Residue replacements in a computed minibinder against a STAS domain-containing protein from Nonomuraea

The target is a STAS domain-containing protein from Nonomuraea.

Target sequence: MLRVTVRRDRSAVVVALKGELDLHTQPLAEDAFAQVLTETAPHPSGVIADLSELTFCDSTGLSALISARHRLAADGRPLVLAGVHDRVTQVLSLTGLDRVFGCYATVAEAASALDQDG

Starting binder sequence: SPEEGIIVVRLRRKDGEEREIILVLRVTKDPRMIEEDARFVDLLLEELGEEVEEAEVKIVKGENEFVRRIVEEIKKVIARHR

Predicted complex (target, then binder):
Amino acid sequence: MLRVTVRRDRSAVVVALKGELDLHTQPLAEDAFAQVLTETAPHPSGVIADLSELTFCDSTGLSALISARHRLAADGRPLVLAGVHDRVTQVLSLTGLDRVFGCYATVAEAASALDQDG
Amino acid sequence: SPEEGIIVVRLRRKDGEEREIILVLRVTKDPRMIEEDARFVDLLLEELGEEVEEAEVKIVKGENEFVRRIVEEIKKVIARHR
């Protein structure tokens, strides 16, 4: 099961992923990122994927994050990861994706980084 | 079932850098995972930005017919990046 919520934190949009991101739940994450992409915002900033309550992520979940990053970048919006702990940290490191994404321990740190760069 | 398979993809990139990618798979009966694991490797290699010179793909844990099919599709993906 996966729950996805979208909220604003300062100028950033936070997409929180809670539970398991896998083949069966991946469409919920895609829908949330698609919602972010279709919104008209005169001052869109970066997007934060909050993984702090993510307990499992397989290759379909990682592919969804890579695809979201690519689509958001085409819209001029960086995607960074926050709340990267435990099993998810290991998966990101073992695949090398921790060098592709900006990774932060907390949403607050990710939001601060996006403000400084933006 | 929470059983896992482990596939290691060892790459040597054209710049001489060696890289290991470790895929941890949740055992599933869904045949779409064969294509999805291969698609993930394809996307990952594109994001890393380097063409692959040589590659090995090895099943470390959880070998079965399903995981072997995943390995075969991953090998096809890697060949396209050489």
């Amino acid at each position: 099961m996966l729950r996805v919520t979208v909220r604003r934190d300062r100028s950033a949009v936070v997409v929180a992923l809670k539970g398991e991101l896998d083949l069966h739940t991946q469409p919920l994450a895609e829908d949330a990122f698609a919602q972010v992409l279709t919104e008209t915002a005169p001052h869109p900033s970066g997007v934060i994927a909050d993984l702090s309550e993510l307990t499992f992520c397989d290759s379909t979940g990682l592919s969804a994050l890579i695809s979201a990053r690519h689509r958001l970048a085409a819209d001029g919006r960086p995607l960074v990861l926050a709340g990267v702990h435990d099993r998810v940290t290991q998966v990101l490191s073992l695949t090398g994706l921790d060098r592709v994404f900006g990774c932060y321990a907390t949403v607050a740190e990710a939001a601060s980084a996006l403000d400084q760069d933006g | 079932s929470p059983e896992e398979g482990i596939i290691v993809v060892r790459l040597r990139r054209k710049d001489g850098e060696e890289r290991e990618i470790i895929l941890v798979l949740r055992v599933t009966k869904d045949p779409r995972m064969i294509e999805e694991d291969a698609r993930f490797v394809d996307l990952l290699l594109e994001e890393l930005g380097e063409e692959v010179e040589e590659a090995e793909v090895k099943i470390v844990k959880g070998e079965n017919e399903f995981v072997r099919r995943i390995v075969e599709e991953i090998k096809k993906v890697i060949a396209r990046h050489r």

Every structure and every statement about binding below comes from computation; nothing here has been measured.

The first candidate carries the replacements E46I, on the binder's first helix, and K58E, on its third strand. Neither Glu46 nor Lys58 has a steady contact with the target in the starting design. The pair is predicted to be tolerated, with no real change, and the parent sequence stays as it was. Ile46 and Glu58 also make no steady contact, which probably explains why swapping their chemistry matters so little.

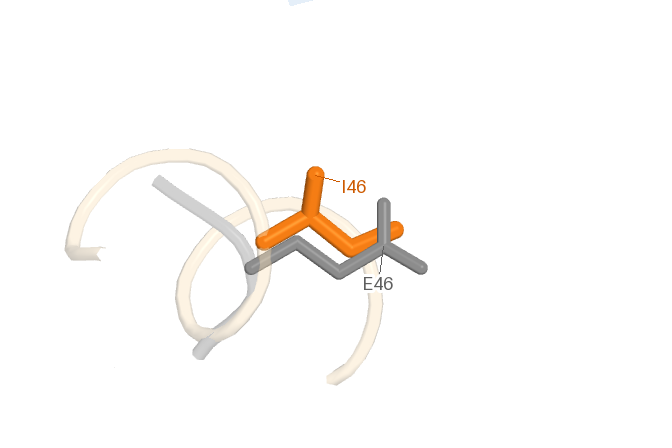
Close-up of E46I, with the old side chain in gray and the new one in orange; target residues are shown in blue where near, but none is close enough to be drawn here. Throughout, dashed lines are the polar contacts of just the one model drawn; only those that persist from model to model count as bonds in the text.

The next candidate combines R26F, on the second strand, with R39T, on the first helix. In the parent sequence Arg26 forms salt bridges with target Glu20 and Asp22 and packs against target Phe56, while Arg39 hydrogen-bonds to target Ser67. This candidate is expected to be a weaker binder and is not carried forward. Phe26 still packs on Phe56, and now on Asp58, but it has no charge to offer the two acids; Thr39 has no steady contact. Losing these polar contacts is a likely reason, though the two replacements cannot be separated.

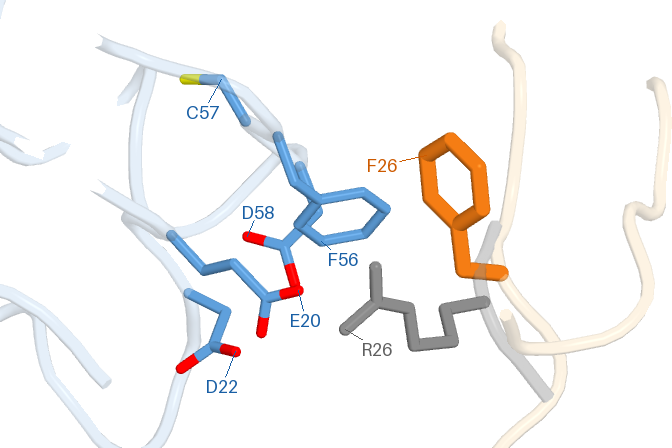
Close-up of R26F, with target Glu20, Asp22, Phe56, Cys57 and Asp58.

R26D and M33Y come together in another candidate. Arg26 has the contacts just described, and Met33, on the first helix, packs on target Leu23 and Thr60. The combination is predicted to be damaging, so the parent sequence is kept. Tyr33 packs on Leu23, Asp58 and Thr60 and gains hydrogen bonds to Asp58 and to the backbone of Leu23, yet Asp26 has no steady contact. An acid placed near target Glu20 and Asp22 probably meets like charge, a cost that the tyrosine's new contacts do not appear to offset.

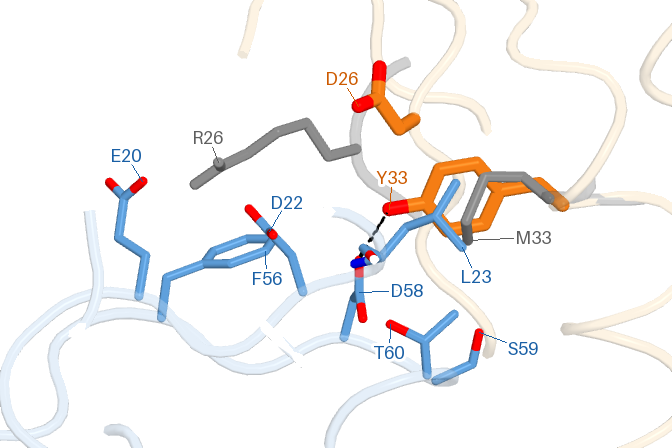
Close-up of M33Y and R26D, with target Glu20, Asp22, Leu23, Phe56, Asp58, Ser59 and Thr60.

Next come V9I, on the first strand, and L25F, on the second. Neither Val9 nor Leu25 has a steady target contact. This candidate is expected to be a much stronger binder, and both replacements enter the parent sequence. Ile9 still touches nothing on the target, while Phe25 packs on target Asp58. Nearby, binder Leu23 now packs on target Ser59, and the backbone of Val24 hydrogen-bonds with the same serine; in exchange, Met33 and Glu36 lose their packing on Thr60, and Asp37 its hydrogen bond to Ser59. The larger aromatic side chain may help hold this strand against the target, but V9I was not tested apart from it.

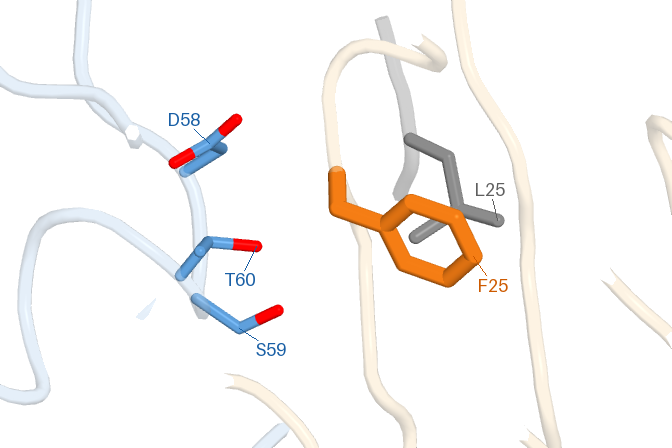
Close-up of L25F, with target Asp58, Ser59 and Thr60.

F40H and E46D, both on the first helix, form the following candidate. Phe40 packs on target Leu62, Ser63, Ile66, Thr95 and Leu97; Glu46 makes only marginal contact with target His70. The pair is predicted to be severely damaging, and the parent sequence is unchanged. The model does not settle on a reliable placement for this binder, so no new contacts can be read. A more polar ring in a largely nonpolar patch is a plausible cause.

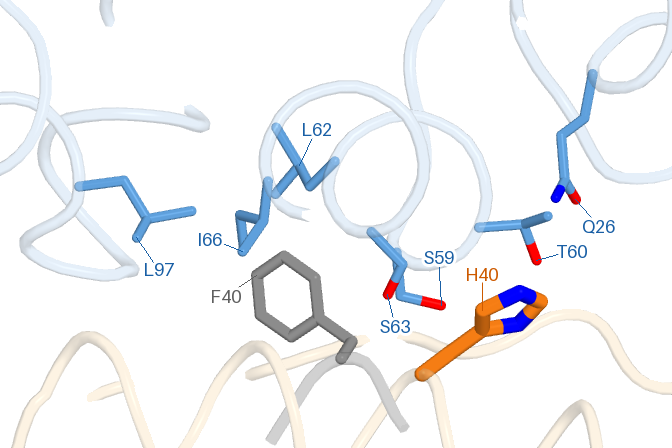
Close-up of F40H, with target Gln26, Ser59, Thr60, Leu62, Ser63, Ile66 and Leu97.

I22K, on the second strand, is paired with D30Q, in the loop before the helix. Ile22 packs on target Leu94 and shares a backbone hydrogen bond with it; Asp30 packs on target Leu23 and His24. The outcome is a much weaker predicted binder, and neither replacement is kept. Lys22 retains both kinds of contact with Leu94, and Gln30 hydrogen-bonds to His24, but binder Leu23 and Val24 lose their contacts with Ser59. A charged side chain beside a leucine is probably a poor match, though D30Q may contribute.

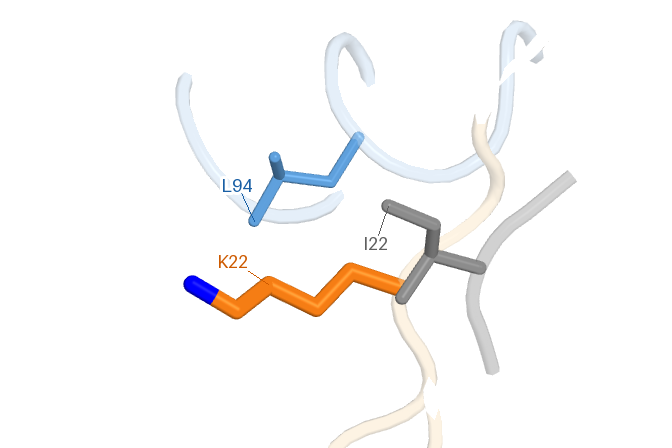
Close-up of I22K, with target Leu94.

Two more helix replacements, M33L and L48I, are then combined. Met33 makes slight contact with target Leu23 and Thr60, and Leu48 packs on target Val100. The candidate is predicted to be tolerated, about level with the parent sequence, which is retained. Leu33 packs on Leu23, whereas Ile48 has no steady contact. Both exchanges keep a nonpolar side chain of similar size, which fits the small effect.

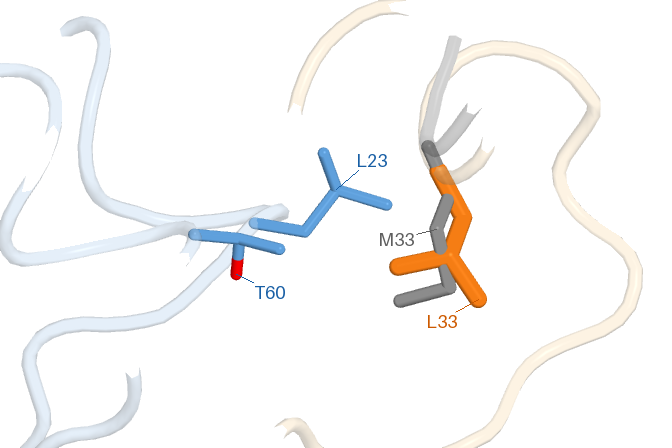
Close-up of M33L, with target Leu23 and Thr60.

I21Y, on the second strand, and L43A, on the helix, are tried together. Ile21 packs on target Thr95, and Leu43 on target Ile66 and Ser67. Again the prediction shows no meaningful difference, and the parent sequence stands. Tyr21 packs on Gly96 and hydrogen-bonds to Arg99, while Ala43 keeps contact with Ile66 only. The tyrosine's added contacts may balance what the smaller alanine gives up.

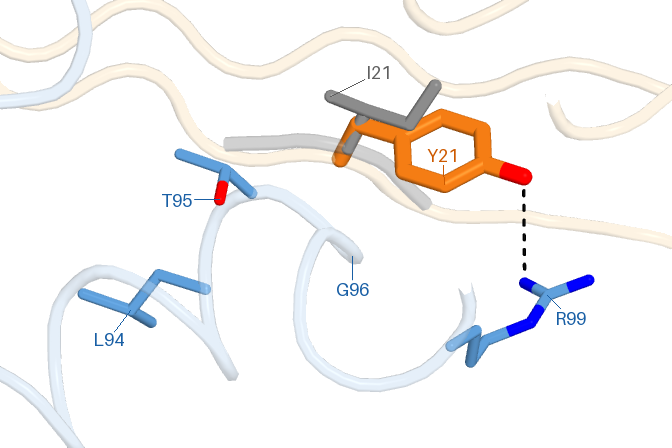
Close-up of I21Y, with target Leu94, Thr95, Gly96 and Arg99.

The next candidate has R26W and E36S. Besides its salt bridges and its packing on Phe56, Arg26 now has a backbone hydrogen bond to target Asp58. Glu36, on the helix, packs on target Leu23 but lies close to the like-charged Glu30. Together the replacements are predicted to be strongly damaging, and they are dropped. Trp26 keeps only the packing on Phe56; Ser36 hydrogen-bonds to Thr60. As with phenylalanine, a nonpolar aromatic cannot replace arginine's charge opposite the acids, a likely but unisolated reason.

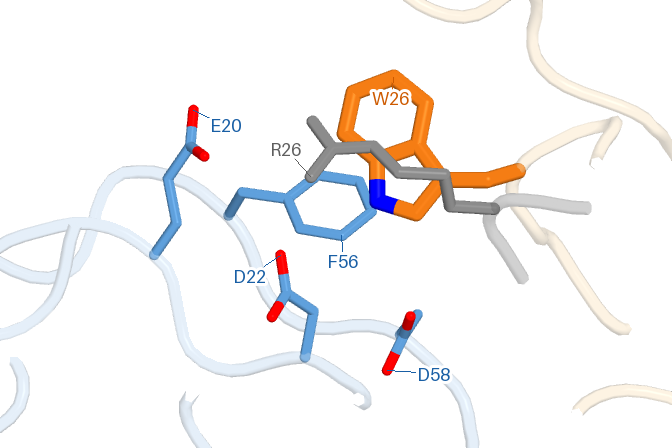
Close-up of R26W, with target Glu20, Asp22, Phe56 and Asp58.

I22L and F25Y alter two neighbors on the second strand. Ile22 has its packing and backbone pairing with Leu94, and Phe25 packs on Asp58. Modest as these exchanges look, the candidate is expected to be a far weaker binder, and the parent sequence remains. Leu22 and Tyr25 keep the same listed contacts as the residues they replace, so the contacts do not explain the result.

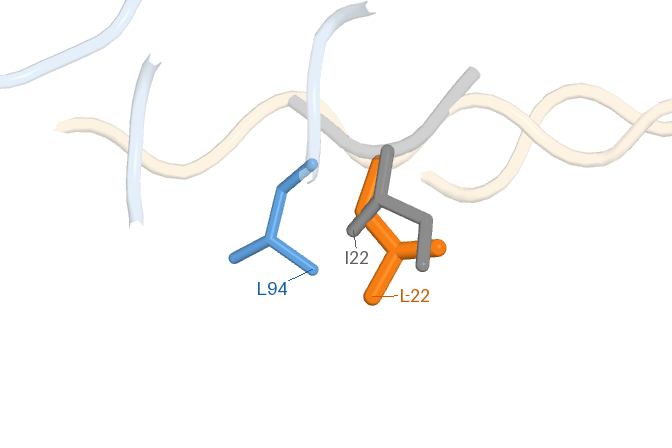
Close-up of I22L, with target Leu94.

Another candidate joins R26Q to E36F. Arg26 holds its salt bridges, packing and backbone hydrogen bond, and Glu36 sits against Leu23 near Glu30. The pair is predicted to be highly damaging and is not adopted. Gln26 packs on Phe56 but makes no contact with the acids, while Phe36 packs on Leu23 and Thr60. Glutamine is polar yet uncharged, so the lost salt bridges are again a reasonable suspect.

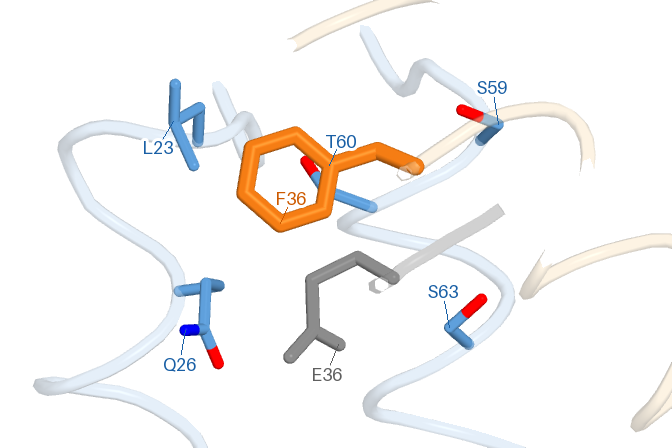
Close-up of E36F, with target Leu23, Gln26, Ser59, Thr60 and Ser63.

L43V and E47K sit one turn apart on the helix. Leu43 packs on target Ile66 and Ser67; Glu47 forms a salt bridge with target Arg69 and packs on Val100. This candidate is expected to be a far weaker binder, leaving the parent sequence in place. Its placement is too uncertain for contacts to be read. Lysine would bring positive charge toward Arg69, a likely source of trouble, although L43V is not excluded.

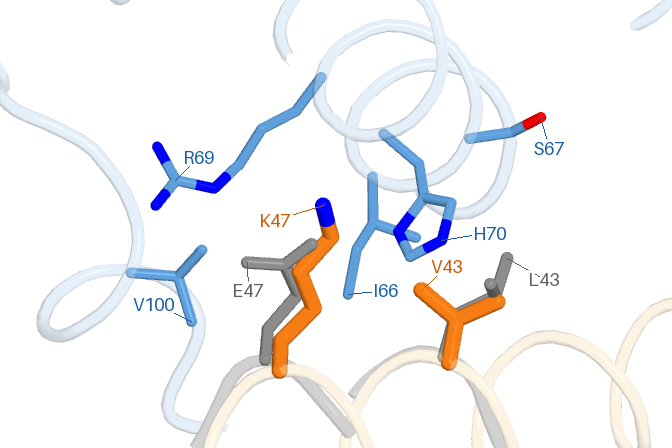
Close-up of E47K and L43V, with the variant laid onto the earlier design's pose and target Ile66, Ser67, Arg69, His70 and Val100.

E20G, on the binder's second strand, accompanies E47Y. Binder Glu20 makes only slight contact with target Leu94, while Glu47 has its salt bridge with Arg69 and its packing on Val100. The result is a strongly damaging prediction, and the parent sequence is retained. Gly20 has no steady contact. Tyr47 packs on Ile66 and His70 and hydrogen-bonds to His70, but it cannot supply the negative charge that faced Arg69, which may be the main loss.

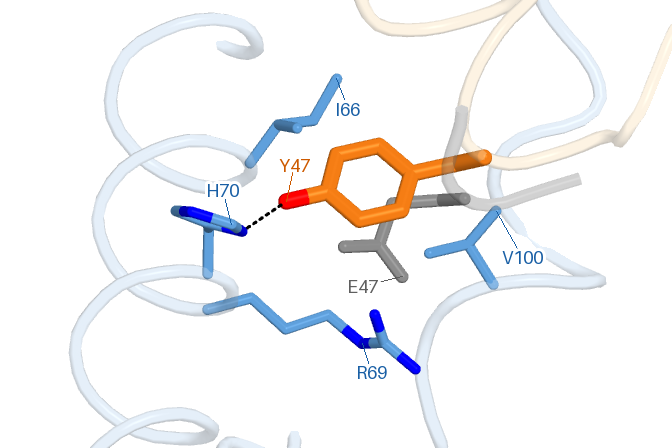
Close-up of E47Y, with target Ile66, Arg69, His70 and Val100.

E20A is next paired with L23R, also on the second strand. Binder Glu20 barely reaches Leu94, and binder Leu23 packs on target Ser59. The candidate is predicted to bind much more weakly and is set aside. Ala20 has only marginal contact with Leu94 and Thr95, and Arg23 hydrogen-bonds to Ser59. However, the backbone hydrogen bonds of Ile22 with Leu94 and of Val24 with Ser59 disappear. The long, charged arginine may disturb the strand's seating.

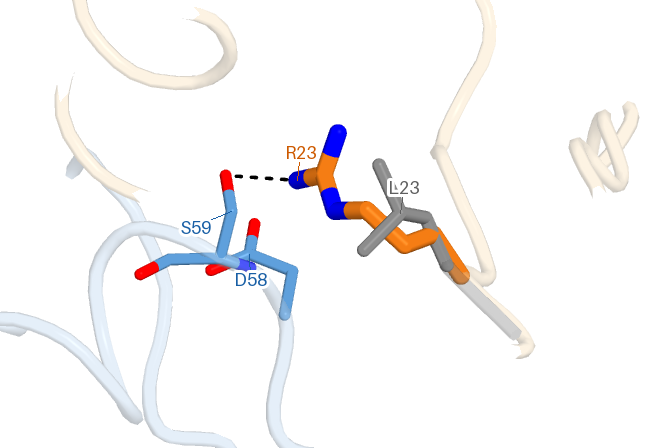
Close-up of L23R, with the old binder laid onto the new pose and target Asp58 and Ser59.

V24P, on the second strand, and D37L, on the helix, are introduced together. Val24 hydrogen-bonds with target Ser59 through its backbone; Asp37 hydrogen-bonds to and packs on target Thr60. The pair is predicted to be advantageous, a plain gain, and both replacements join the parent sequence. Pro24 keeps the backbone hydrogen bonding and also packs on Val91, while Leu37 packs on Ser59 and Thr60. Added nonpolar contact may account for the improvement, but the two shares are unknown.

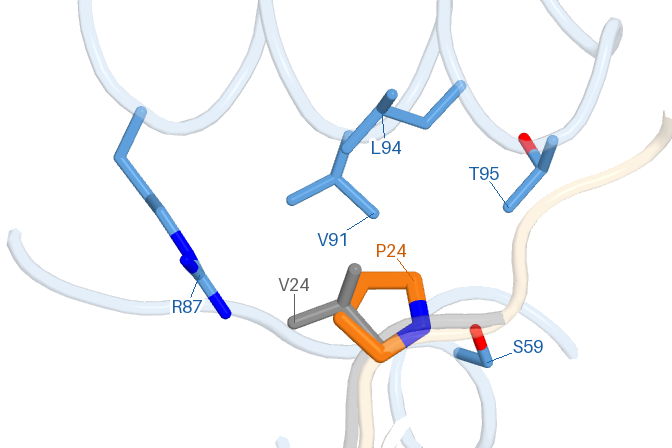
Close-up of V24P, with target Ser59, Arg87, Val91, Leu94 and Thr95.

R32K and E36Q change two helix positions. Arg32 packs on target Leu23 and hydrogen-bonds to its backbone; Glu36 packs on Leu23, hydrogen-bonds to Gln26 and Ser63, and lies near Glu30. The replacements are predicted to be tolerated, and the parent sequence does not change. Lys32 makes only slight contact with Leu23, while Gln36 keeps that packing and the hydrogen bond to Ser63. Removing the like charge near Glu30 may compensate for the contacts lost.

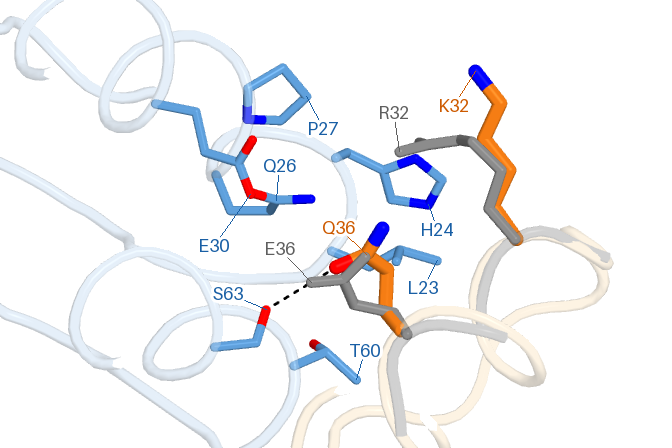
Close-up of E36Q and R32K, with target Leu23, His24, Gln26, Pro27, Glu30, Thr60 and Ser63.

F40L and L44M also fall on the helix. Phe40 packs on Leu62, Ser63, Ile66, Thr95 and Leu97, and Leu44 on Ile66. The candidate is predicted to be on a par with the parent sequence, which is kept. Leu40 packs on Ser59, Ser63 and Leu97; Met44 packs on Thr95, Gly96 and Leu97. Both positions remain nonpolar, which probably preserves the fit.

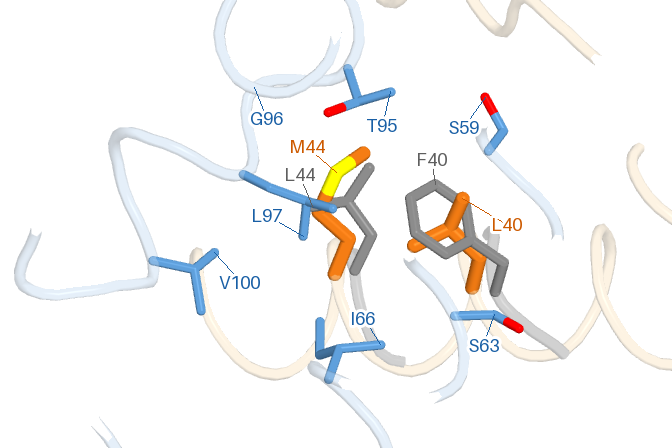
Close-up of F40L and L44M, with target Ser59, Ser63, Ile66, Thr95, Gly96, Leu97 and Val100.

The best design overall is therefore the parent sequence completed by V24P and D37L, which also carries V9I and L25F. It is predicted to be a much stronger binder than the starting design.

Final binder sequence: SPEEGIIVIRLRRKDGEEREIILPFRVTKDPRMIEELARFVDLLLEELGEEVEEAEVKIVKGENEFVRRIVEEIKKVIARHR

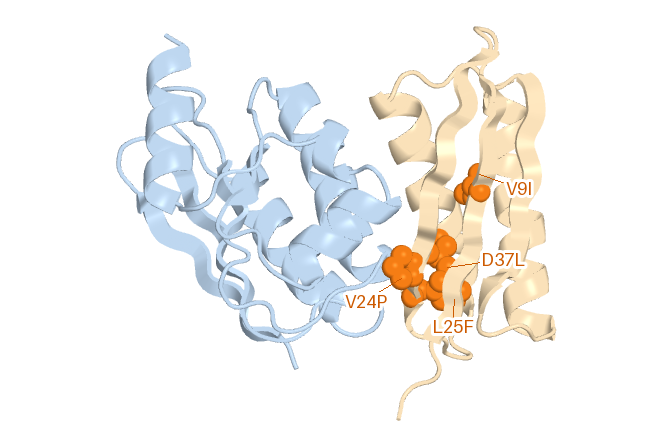
The whole final complex, with the target in pale blue, the binder in pale orange and the side chains that differ from the start as orange spheres.

The predictions favor a binder that meets this target with a charged strand edge and a nonpolar helix face. At position 26 they favor arginine, opposite target Glu20 and Asp22: phenylalanine, aspartate, tryptophan and glutamine all come out weaker, though always beside a second replacement. At position 47 they favor glutamate, facing target Arg69; lysine and tyrosine fare badly, again in pairs. On the helix, positions 40, 43, 44 and 48 call for nonpolar side chains around target Ile66, Leu97 and Val100, with some freedom in size, whereas histidine at 40 appears in a strongly damaging pair.

On the second strand, isoleucine at 22 is the safest choice beside Leu94, since the pairs containing lysine or leucine there are both much weaker. Leucine at 23, proline at 24 and phenylalanine at 25 belong to the best design, as does leucine at 37 against Ser59 and Thr60, but their separate contributions are unresolved. Position 21 accepts isoleucine or tyrosine, 32 arginine or lysine, 33 methionine or leucine, and 36 glutamate or glutamine, at least in the pairs tried. The main things to avoid are losing the positive charge at 26, losing the negative charge at 47, and placing polar or charged groups against the target's nonpolar patches.